A binder for the DUF1642 domain-containing protein of Homburgvirus must cover a chemically mixed site. Nonpolar and aromatic side chains from the target's helices lie near acidic groups and an exposed strand, so one small protein has to satisfy greasy surface, charge and backbone together.

Target sequence: MKHKVGDRVELIWYEVIREVIIVEELPKGEYVVEFVHDGERETIHEAGIMETGTITKLASEELVKLPTYMEDWLEFGDRQGYDLVDLFNYYNSNMSKEVEGWILNSETNQYKLAMAWLCGYVVEEEEL

Starting binder, 63 residues: RRRRRRRPRADDEEQRERALRAYRQIAEVRARAVRDGDGSDHTIAIYQIVIKILRRILRALFS

Co-folded model of the target and the binder:
Amino acid sequence: MKHKVGDRVELIWYEVIREVIIVEELPKGEYVVEFVHDGERETIHEAGIMETGTITKLASEELVKLPTYMEDWLEFGDRQGYDLVDLFNYYNSNMSKEVEGWILNSETNQYKLAMAWLCGYVVEEEEL
Amino acid sequence: RRRRRRRPRADDEEQRERALRAYRQIAEVRARAVRDGDGSDHTIAIYQIVIKILRRILRALFS
Repeated sequence: MKHKVGDRVELIWYEVIREVIIVEELPKGEYVVEFVHDGERETIHEAGIMETGTITKLASEELVKLPTYMEDWLEFGDRQGYDLVDLFNYYNSNMSKEVEGWILNSETNQYKLAMAWLCGYVVEEEEL
Repeated sequence: RRRRRRRPRADDEEQRERALRAYRQIAEVRARAVRDGDGSDHTIAIYQIVIKILRRILRALFS
């Protein structure tokens, strides 16, 4: 997302959400921001800026749905002591081609994998 | 027949804490790998995918 000088946005800064104002646009998607609470300035990349528009509420009442082979992968990772990077590592010989394809197929699936690991999941039944 | 859930659903505060912890840990590992020149190109790419996804999750959780 592109921002303009003067925009008031939020970012995650050392585990705290901070309000900042964009004070300068830099090349390669970087911005100089000024923190509202203390006036300090930092250079940040646009990927670190939280969107200021309407945020789609997570369906926090619903768990992500995974196919059975992704449950198998998550259970294997739990037994192996994997972290989230290990779970995404499609160069790992323990990762099946099914899992690899599912992860690389879409960013939505990547989101689902991370959410499932952090917050829980439900296994999607096969058609019956 | 529905399969069991891997983990119970975390409440909103626990979800935020878990996501922040994962983000901080992975960002630190990536920074170290880049600084030390120790990561292969594909390892760095995996870190960046995970960091991007975690930022998306954090944006959703902290709005």

The binder lays an arginine-rich strand along the target's strand and sets two helices against the neighbouring surface. All structures and outcomes here are computed predictions, and none is a laboratory measurement. Each step edits the parent sequence, the best design so far, and is compared with it.

## Step 1: I26L

I26, in the binder's first helix, rests against target V85. With leucine there, the modelled interaction gets weaker, and the edit is dropped. The variant has no reliable placement. Since the two side chains are isomers, shape probably matters here more than greasiness.

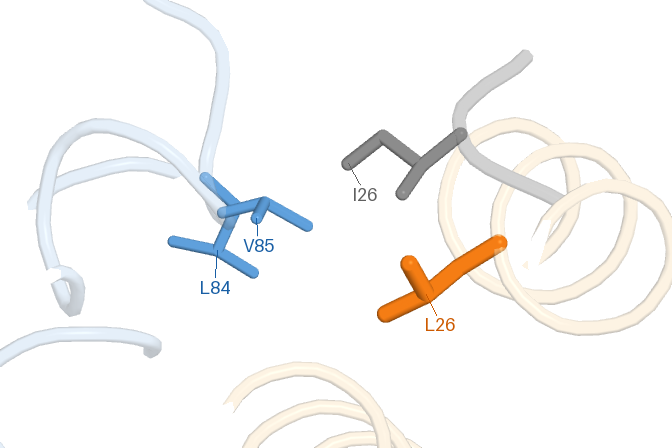
I26L beside target L84 and V85, with the old side chain gray, the new one orange and target residues blue. These views use one predicted model apiece and draw its polar contacts as dashes; the text goes by what most predictions agree on, which may be fewer bonds.

## Step 2: R2F and L54Y

Binder R2 grazes target V122 and V123, while L54, in the second helix, lies on target L84. Computed binding falls sharply, and the parent sequence stays. No trustworthy pose emerges. Tyrosine may be too large or polar for the L84 contact, though the two edits cannot be separated.

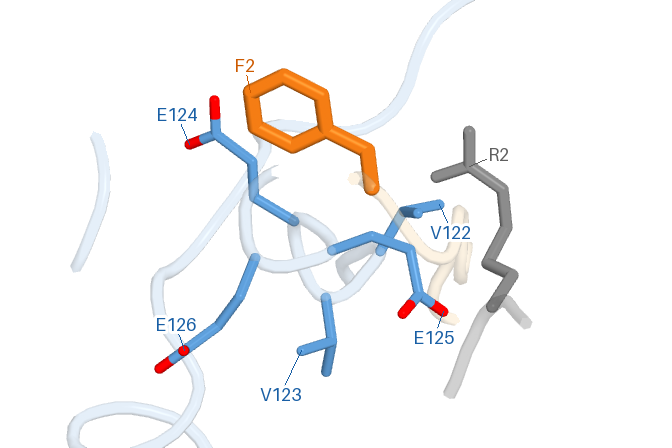
R2F near target V122 to E126, with the variant laid onto the earlier pose.

## Step 3: A19P, I49V and K52R

Binder A19 brushes target L118, I49 sits on target F88, and K52 forms a salt bridge with target E107. The modelled interaction weakens, so none is kept. Yet P19 meets L118, V49 still reaches F88, and R52 keeps the bridge while adding a hydrogen bond to target Q110. These contacts do not explain the loss; proline may strain the first helix.

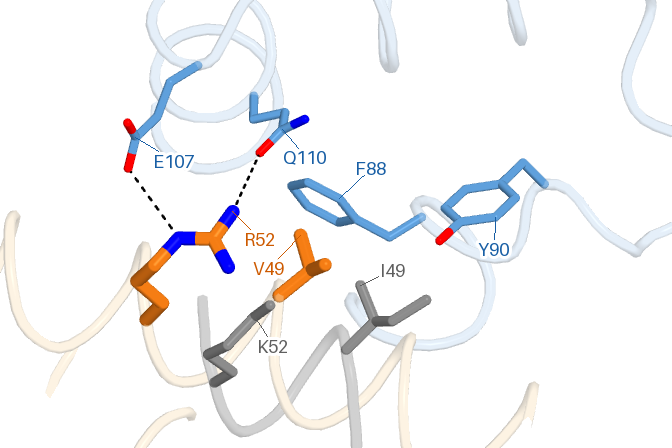
I49V and K52R with target F88, Y90, E107 and Q110.

## Step 4: R56N, I57A and F62N

Binder R56 lightly touches target E107 and Y111. I57 nestles among target Y111, A114, M115 and L118, and F62 leans on target I17. Computed binding goes down steeply, and the set is discarded. The binder cannot be placed with confidence. Trimming I57 plausibly empties a hydrophobic patch, although either asparagine could contribute.

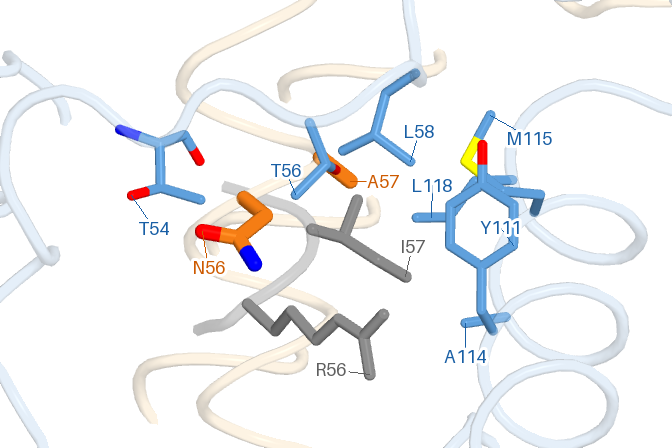
I57A and R56N near target L58, Y111, A114, M115 and L118.

## Step 5: R18Y and I49D

Binder R18 lies against target L118 and hydrogen-bonds to its backbone, while I49 covers target F88. The modelled interaction becomes much weaker, leaving the parent sequence in place. No dependable pose is found. Either edit could be responsible: tyrosine cannot copy arginine's flexible reach, and aspartate puts a charge where an aromatic ring was shielded.

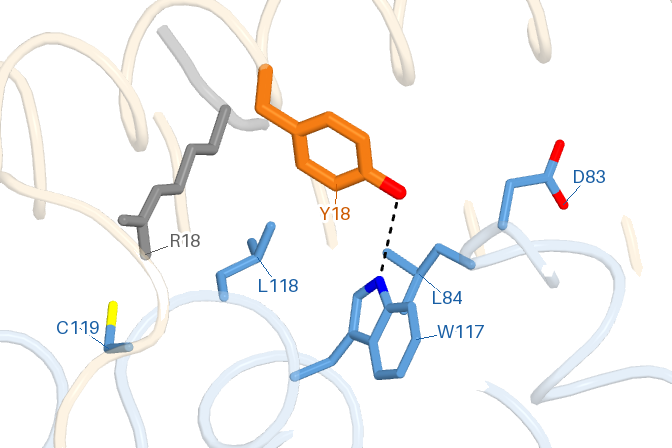
R18Y near target W117, L118 and C119.

## Step 6: L20G

L20, in the binder's first helix, contacts target I12 and E15. Computed binding goes down, and leucine is retained. G20 scarcely reaches I12, the pose shifts, and binder R9 and R18 lose their hydrogen bonds to the target backbone. Glycine removes packing surface and tends to loosen helices, either of which could explain the movement.

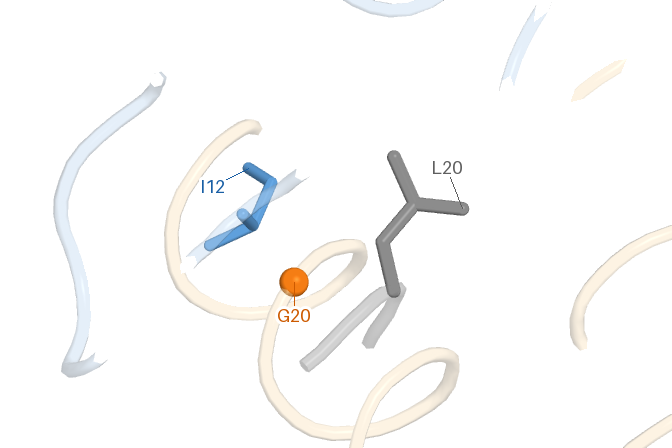
L20G beside target I12, with the old binder laid onto the new pose.

## Step 7: I53T

I53, in the binder's second helix, presses against target Q110 and Y111. The modelled interaction gets stronger, and this variant becomes the parent sequence. T53 makes only light contact with target F88, Q110, Y111 and A114, while binder R9 gains a hydrogen bond to the backbone of target E61. A smaller, partly polar side chain may let the helix settle more comfortably beside the glutamine.

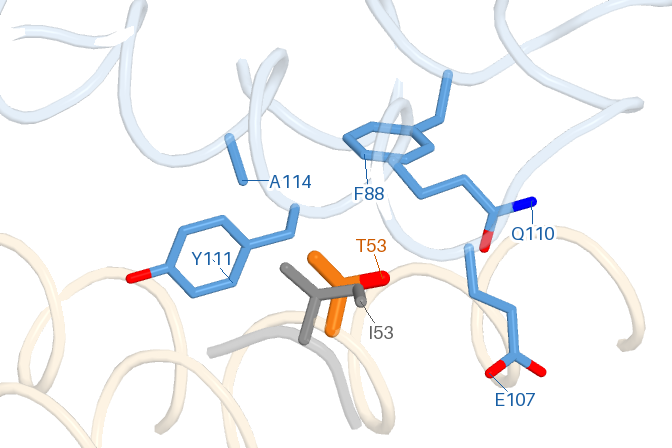
I53T among target F88, E107, Q110, Y111 and A114.

## Step 8: R9Q

Binder loop residue R9 touches target E61 and hydrogen-bonds to its backbone. Computed binding holds level, and the edit is not adopted. Q9 bonds to the backbone of target S60 instead, suggesting that a neutral polar group can stand in for the charge.

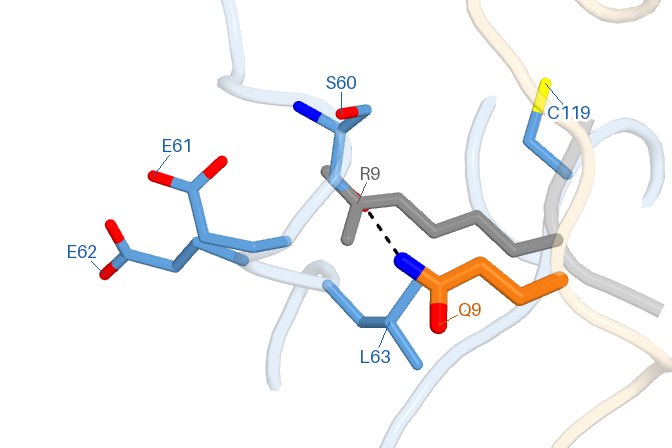
R9Q near target S60, E61, E62 and L63.

## Step 9: R1A and R3S

Binder R1 skims target E125; R3 contacts target V123 and forms a salt bridge with target E71. The modelled interaction is essentially unchanged, so the parent sequence stands. A1 still skims E125, S3 touches target V122, and binder R4 takes up the bridge to E71. Neighbouring arginines appear able to cover for one another.

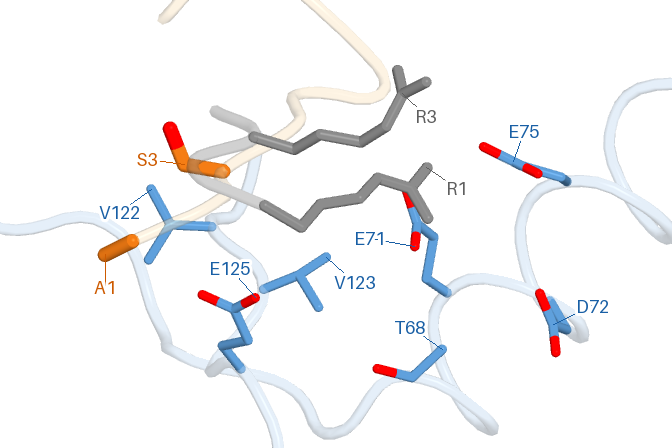
R3S and R1A near target E71, V122, V123 and E125.

## Step 10: R18F, E28D and K52Q

Binder R18 hydrogen-bonds to the backbone of target L118, E28 has no lasting target contact, and K52 pairs with target E107. A large drop in computed binding follows, and all three are rejected. The pose is uncertain. Phenylalanine cannot donate the side-chain hydrogen bond and glutamine cannot form the salt bridge, so either loss might matter.

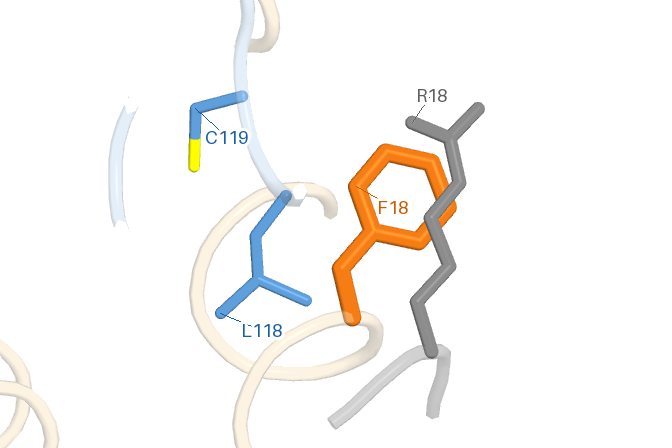
R18F beside target L118 and C119.

## Step 11: R6Y and A10R

Binder R6 lies on target Y121 and forms a salt bridge with target E75; A10 grazes target S60 and C119. The modelled interaction gets weaker, and neither edit is kept. Y6 meets target V122, and R10 hydrogen-bonds to the backbones of target L118 and C119, while binder R9 loses its bond to target E61. The contacts give no clear cause, though added bulk may seat the strand and loop less well.

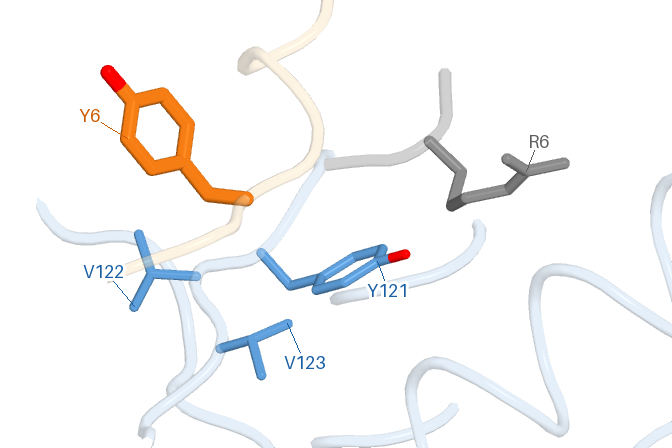
R6Y near target Y121, V122 and V123, with the old binder laid onto the new pose.

## Step 12: T53L and L58T

Binder T53 lightly contacts target F88, Q110, Y111 and A114, and L58 just reaches target I17 and M50. Computed binding plunges, and the parent sequence is retained. No convincing placement remains. Leucine may crowd position 53, in keeping with step 7, but threonine at 58 could also weaken the binder's helix.

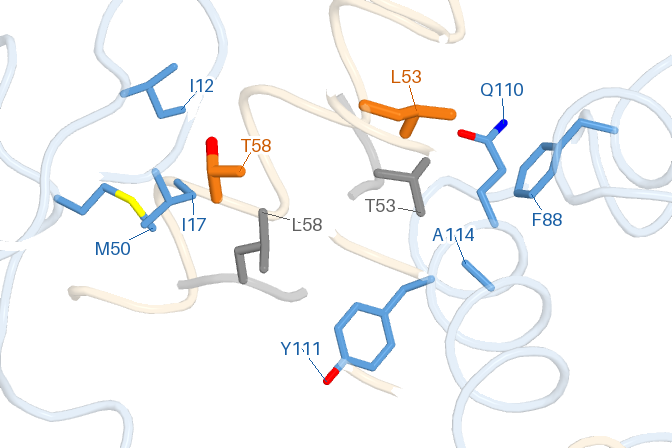
T53L and L58T near target I17, M50, F88, Q110 and Y111, with the variant laid onto the earlier pose.

## Step 13: R7T, E28R and R59A

Binder R7 hydrogen-bonds to the backbone of target W117, E28 has no steady partner on the target, and R59 rests on target M50. Computed binding stays about where it was, and the edits are set aside. T7 merely brushes target A116 to G120, while R28 and A59 make no persistent contact. The lost interactions seem dispensable, unless the edits offset one another.

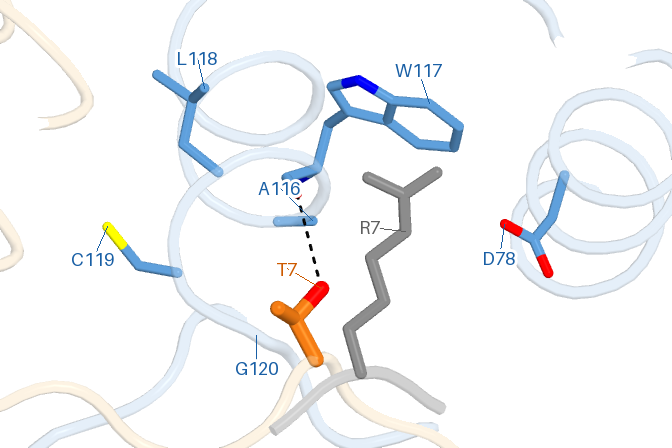
R7T near target D78 and A116 to G120.

## Step 14: R3F and R55E

Binder R3 touches target V123 and pairs with target E71, while R55 lies against target I12. The modelled interaction becomes much stronger, and both edits enter the parent sequence. F3 settles against target K65, V122 and E124. E55 contacts target M50 and hydrogen-bonds to the backbones of target E51 and T52, and to the T52 side chain.

The ring probably covers valine and the nonpolar stems of the charged residues, while the carboxylate suits a cluster of hydrogen-bond donors. Either or both may drive the gain.

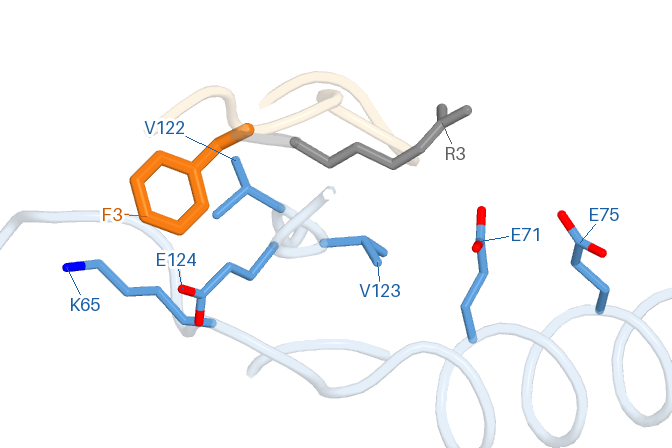
R3F among target K65, E71, V122, V123 and E124.

## Step 15: R6G, A10P and A27V

Binder R6 forms salt bridges with target E71 and E75, and both touches target Y121 and pairs with its backbone. A10 makes a backbone hydrogen bond with target C119, and A27 contacts target A47. Computed binding goes up, and all three edits are carried forward.

G6 keeps the backbone pairing, P10 rests on C119, and V27 has no steady target contact. Binder R4 and R56 gain contact with target V123 and Y111, respectively. Position 6 apparently can do without its salt bridges, and proline may stiffen the loop, but no edit is isolated.

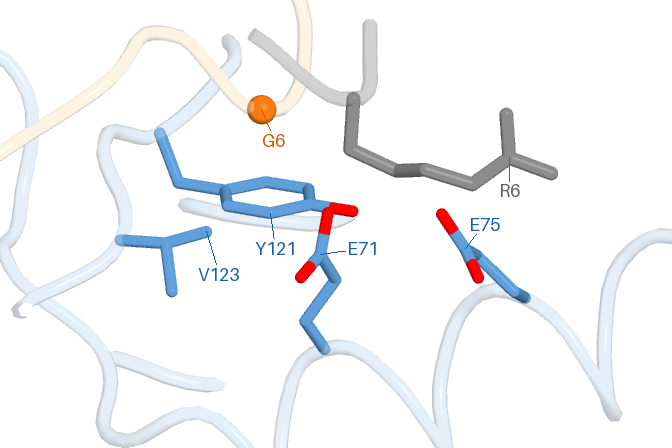
R6G beside target E71, E75, Y121 and V123.

## Step 16: F3R, Y47V and T53I

Binder F3 lies on target K65, V122 and E124, Y47 on target V85, and T53 on target Q110. The modelled interaction weakens, so the parent sequence stays. V47 still meets V85 and I53 reaches Q110 and Y111, but R3 finds no stable partner. Binder R2 and R4 lose their backbone bonds to target E125 and V123. This suggests that phenylalanine helps seat the strand, though the other edits may share the cost.

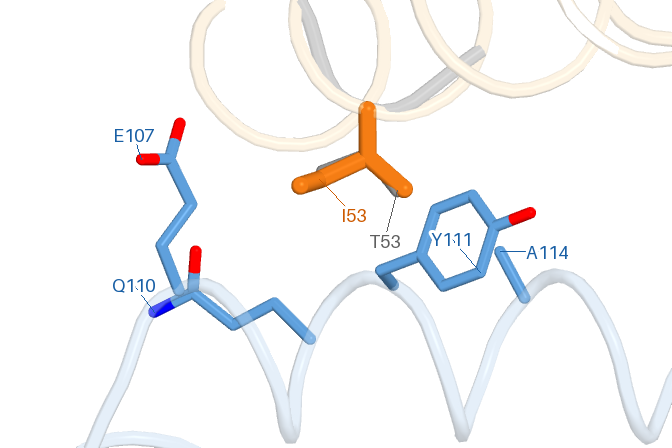
T53I near target E107, Q110, Y111 and A114, with the old binder laid onto the new pose.

## Step 17: Q15E, A19N and A22L

Binder Q15 contacts target C119, while A19 and A22 both graze target L118. Computed binding goes down by a wide margin, and the edits are dropped. In a shifted pose, E15 meets target A59, N19 target I55, and L22 target L118. Binder P10 and I26 leave target C119 and V85. Larger residues in place of the alanines may push the first helix out of position.

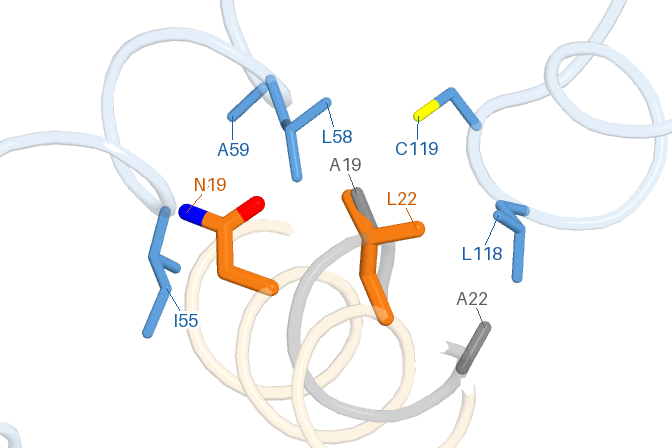
A22L and A19N near target I55, A59, L118 and C119, with the old binder laid onto the new pose.

## Step 18: R2P

Binder R2 makes a backbone hydrogen bond with target E125. The modelled interaction is about as strong after the edit, which is not taken up. P2 keeps the bond, presumably through its carbonyl, so the arginine side chain seems to add little.

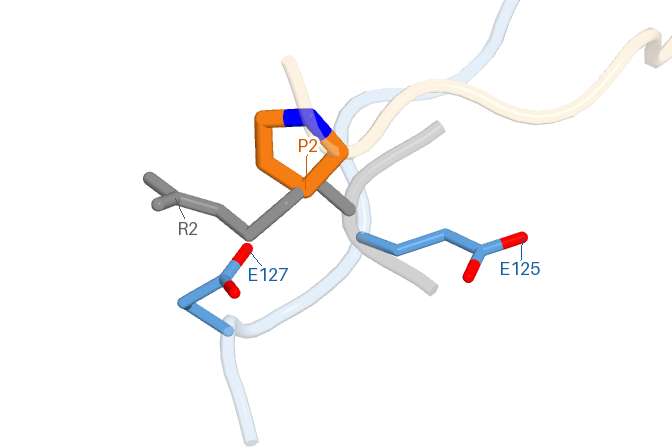
R2P beside target E125 and E127.

## What the target asks of a binder

The best design comes from step 15 and carries R3F, R6G, A10P, A27V, I53T and R55E. Its interface is confidently predicted, and its computed binding is far stronger than at the start.

Its sequence: RRFRRGRPRPDDEEQRERALRAYRQIVEVRARAVRDGDGSDHTIAIYQIVIKTLERILRALFS

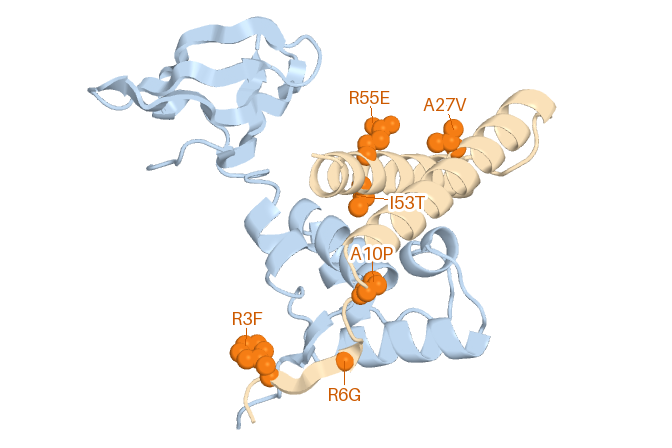
The final complex, with the target pale blue, the binder pale orange and side chains that differ from the start as orange spheres.

The predictions favor a binder strand whose backbone pairs with target Y121, V123 and E125, with phenylalanine at position 3 over target V122. Binder R4 and R7 supply salt bridges to target E71, E125 and D78, but individual arginines often prove replaceable. Glycine at 6 and proline at 10 suit the strand and loop, on evidence from a combined edit.

On the helices, the predictions favor nonpolar side chains: binder I26 and Y47 on target V85; I46, I49 and V50 around target F88; L54 on target L84; and I57 against target Y111, A114 and M115. They also favor arginine at 18 for the backbone of target L118, and a small threonine at 53 beside target Q110. Glutamate at 55 accompanies the largest gain, although it is not among the final design's main contacts.

Single edits argue against glycine at binder position 20 and leucine at 26. Combined edits warn, less directly, against aromatics at 18 or 54, charge at 49, a shortened side chain at 57, and added bulk at 19, 22 or 53.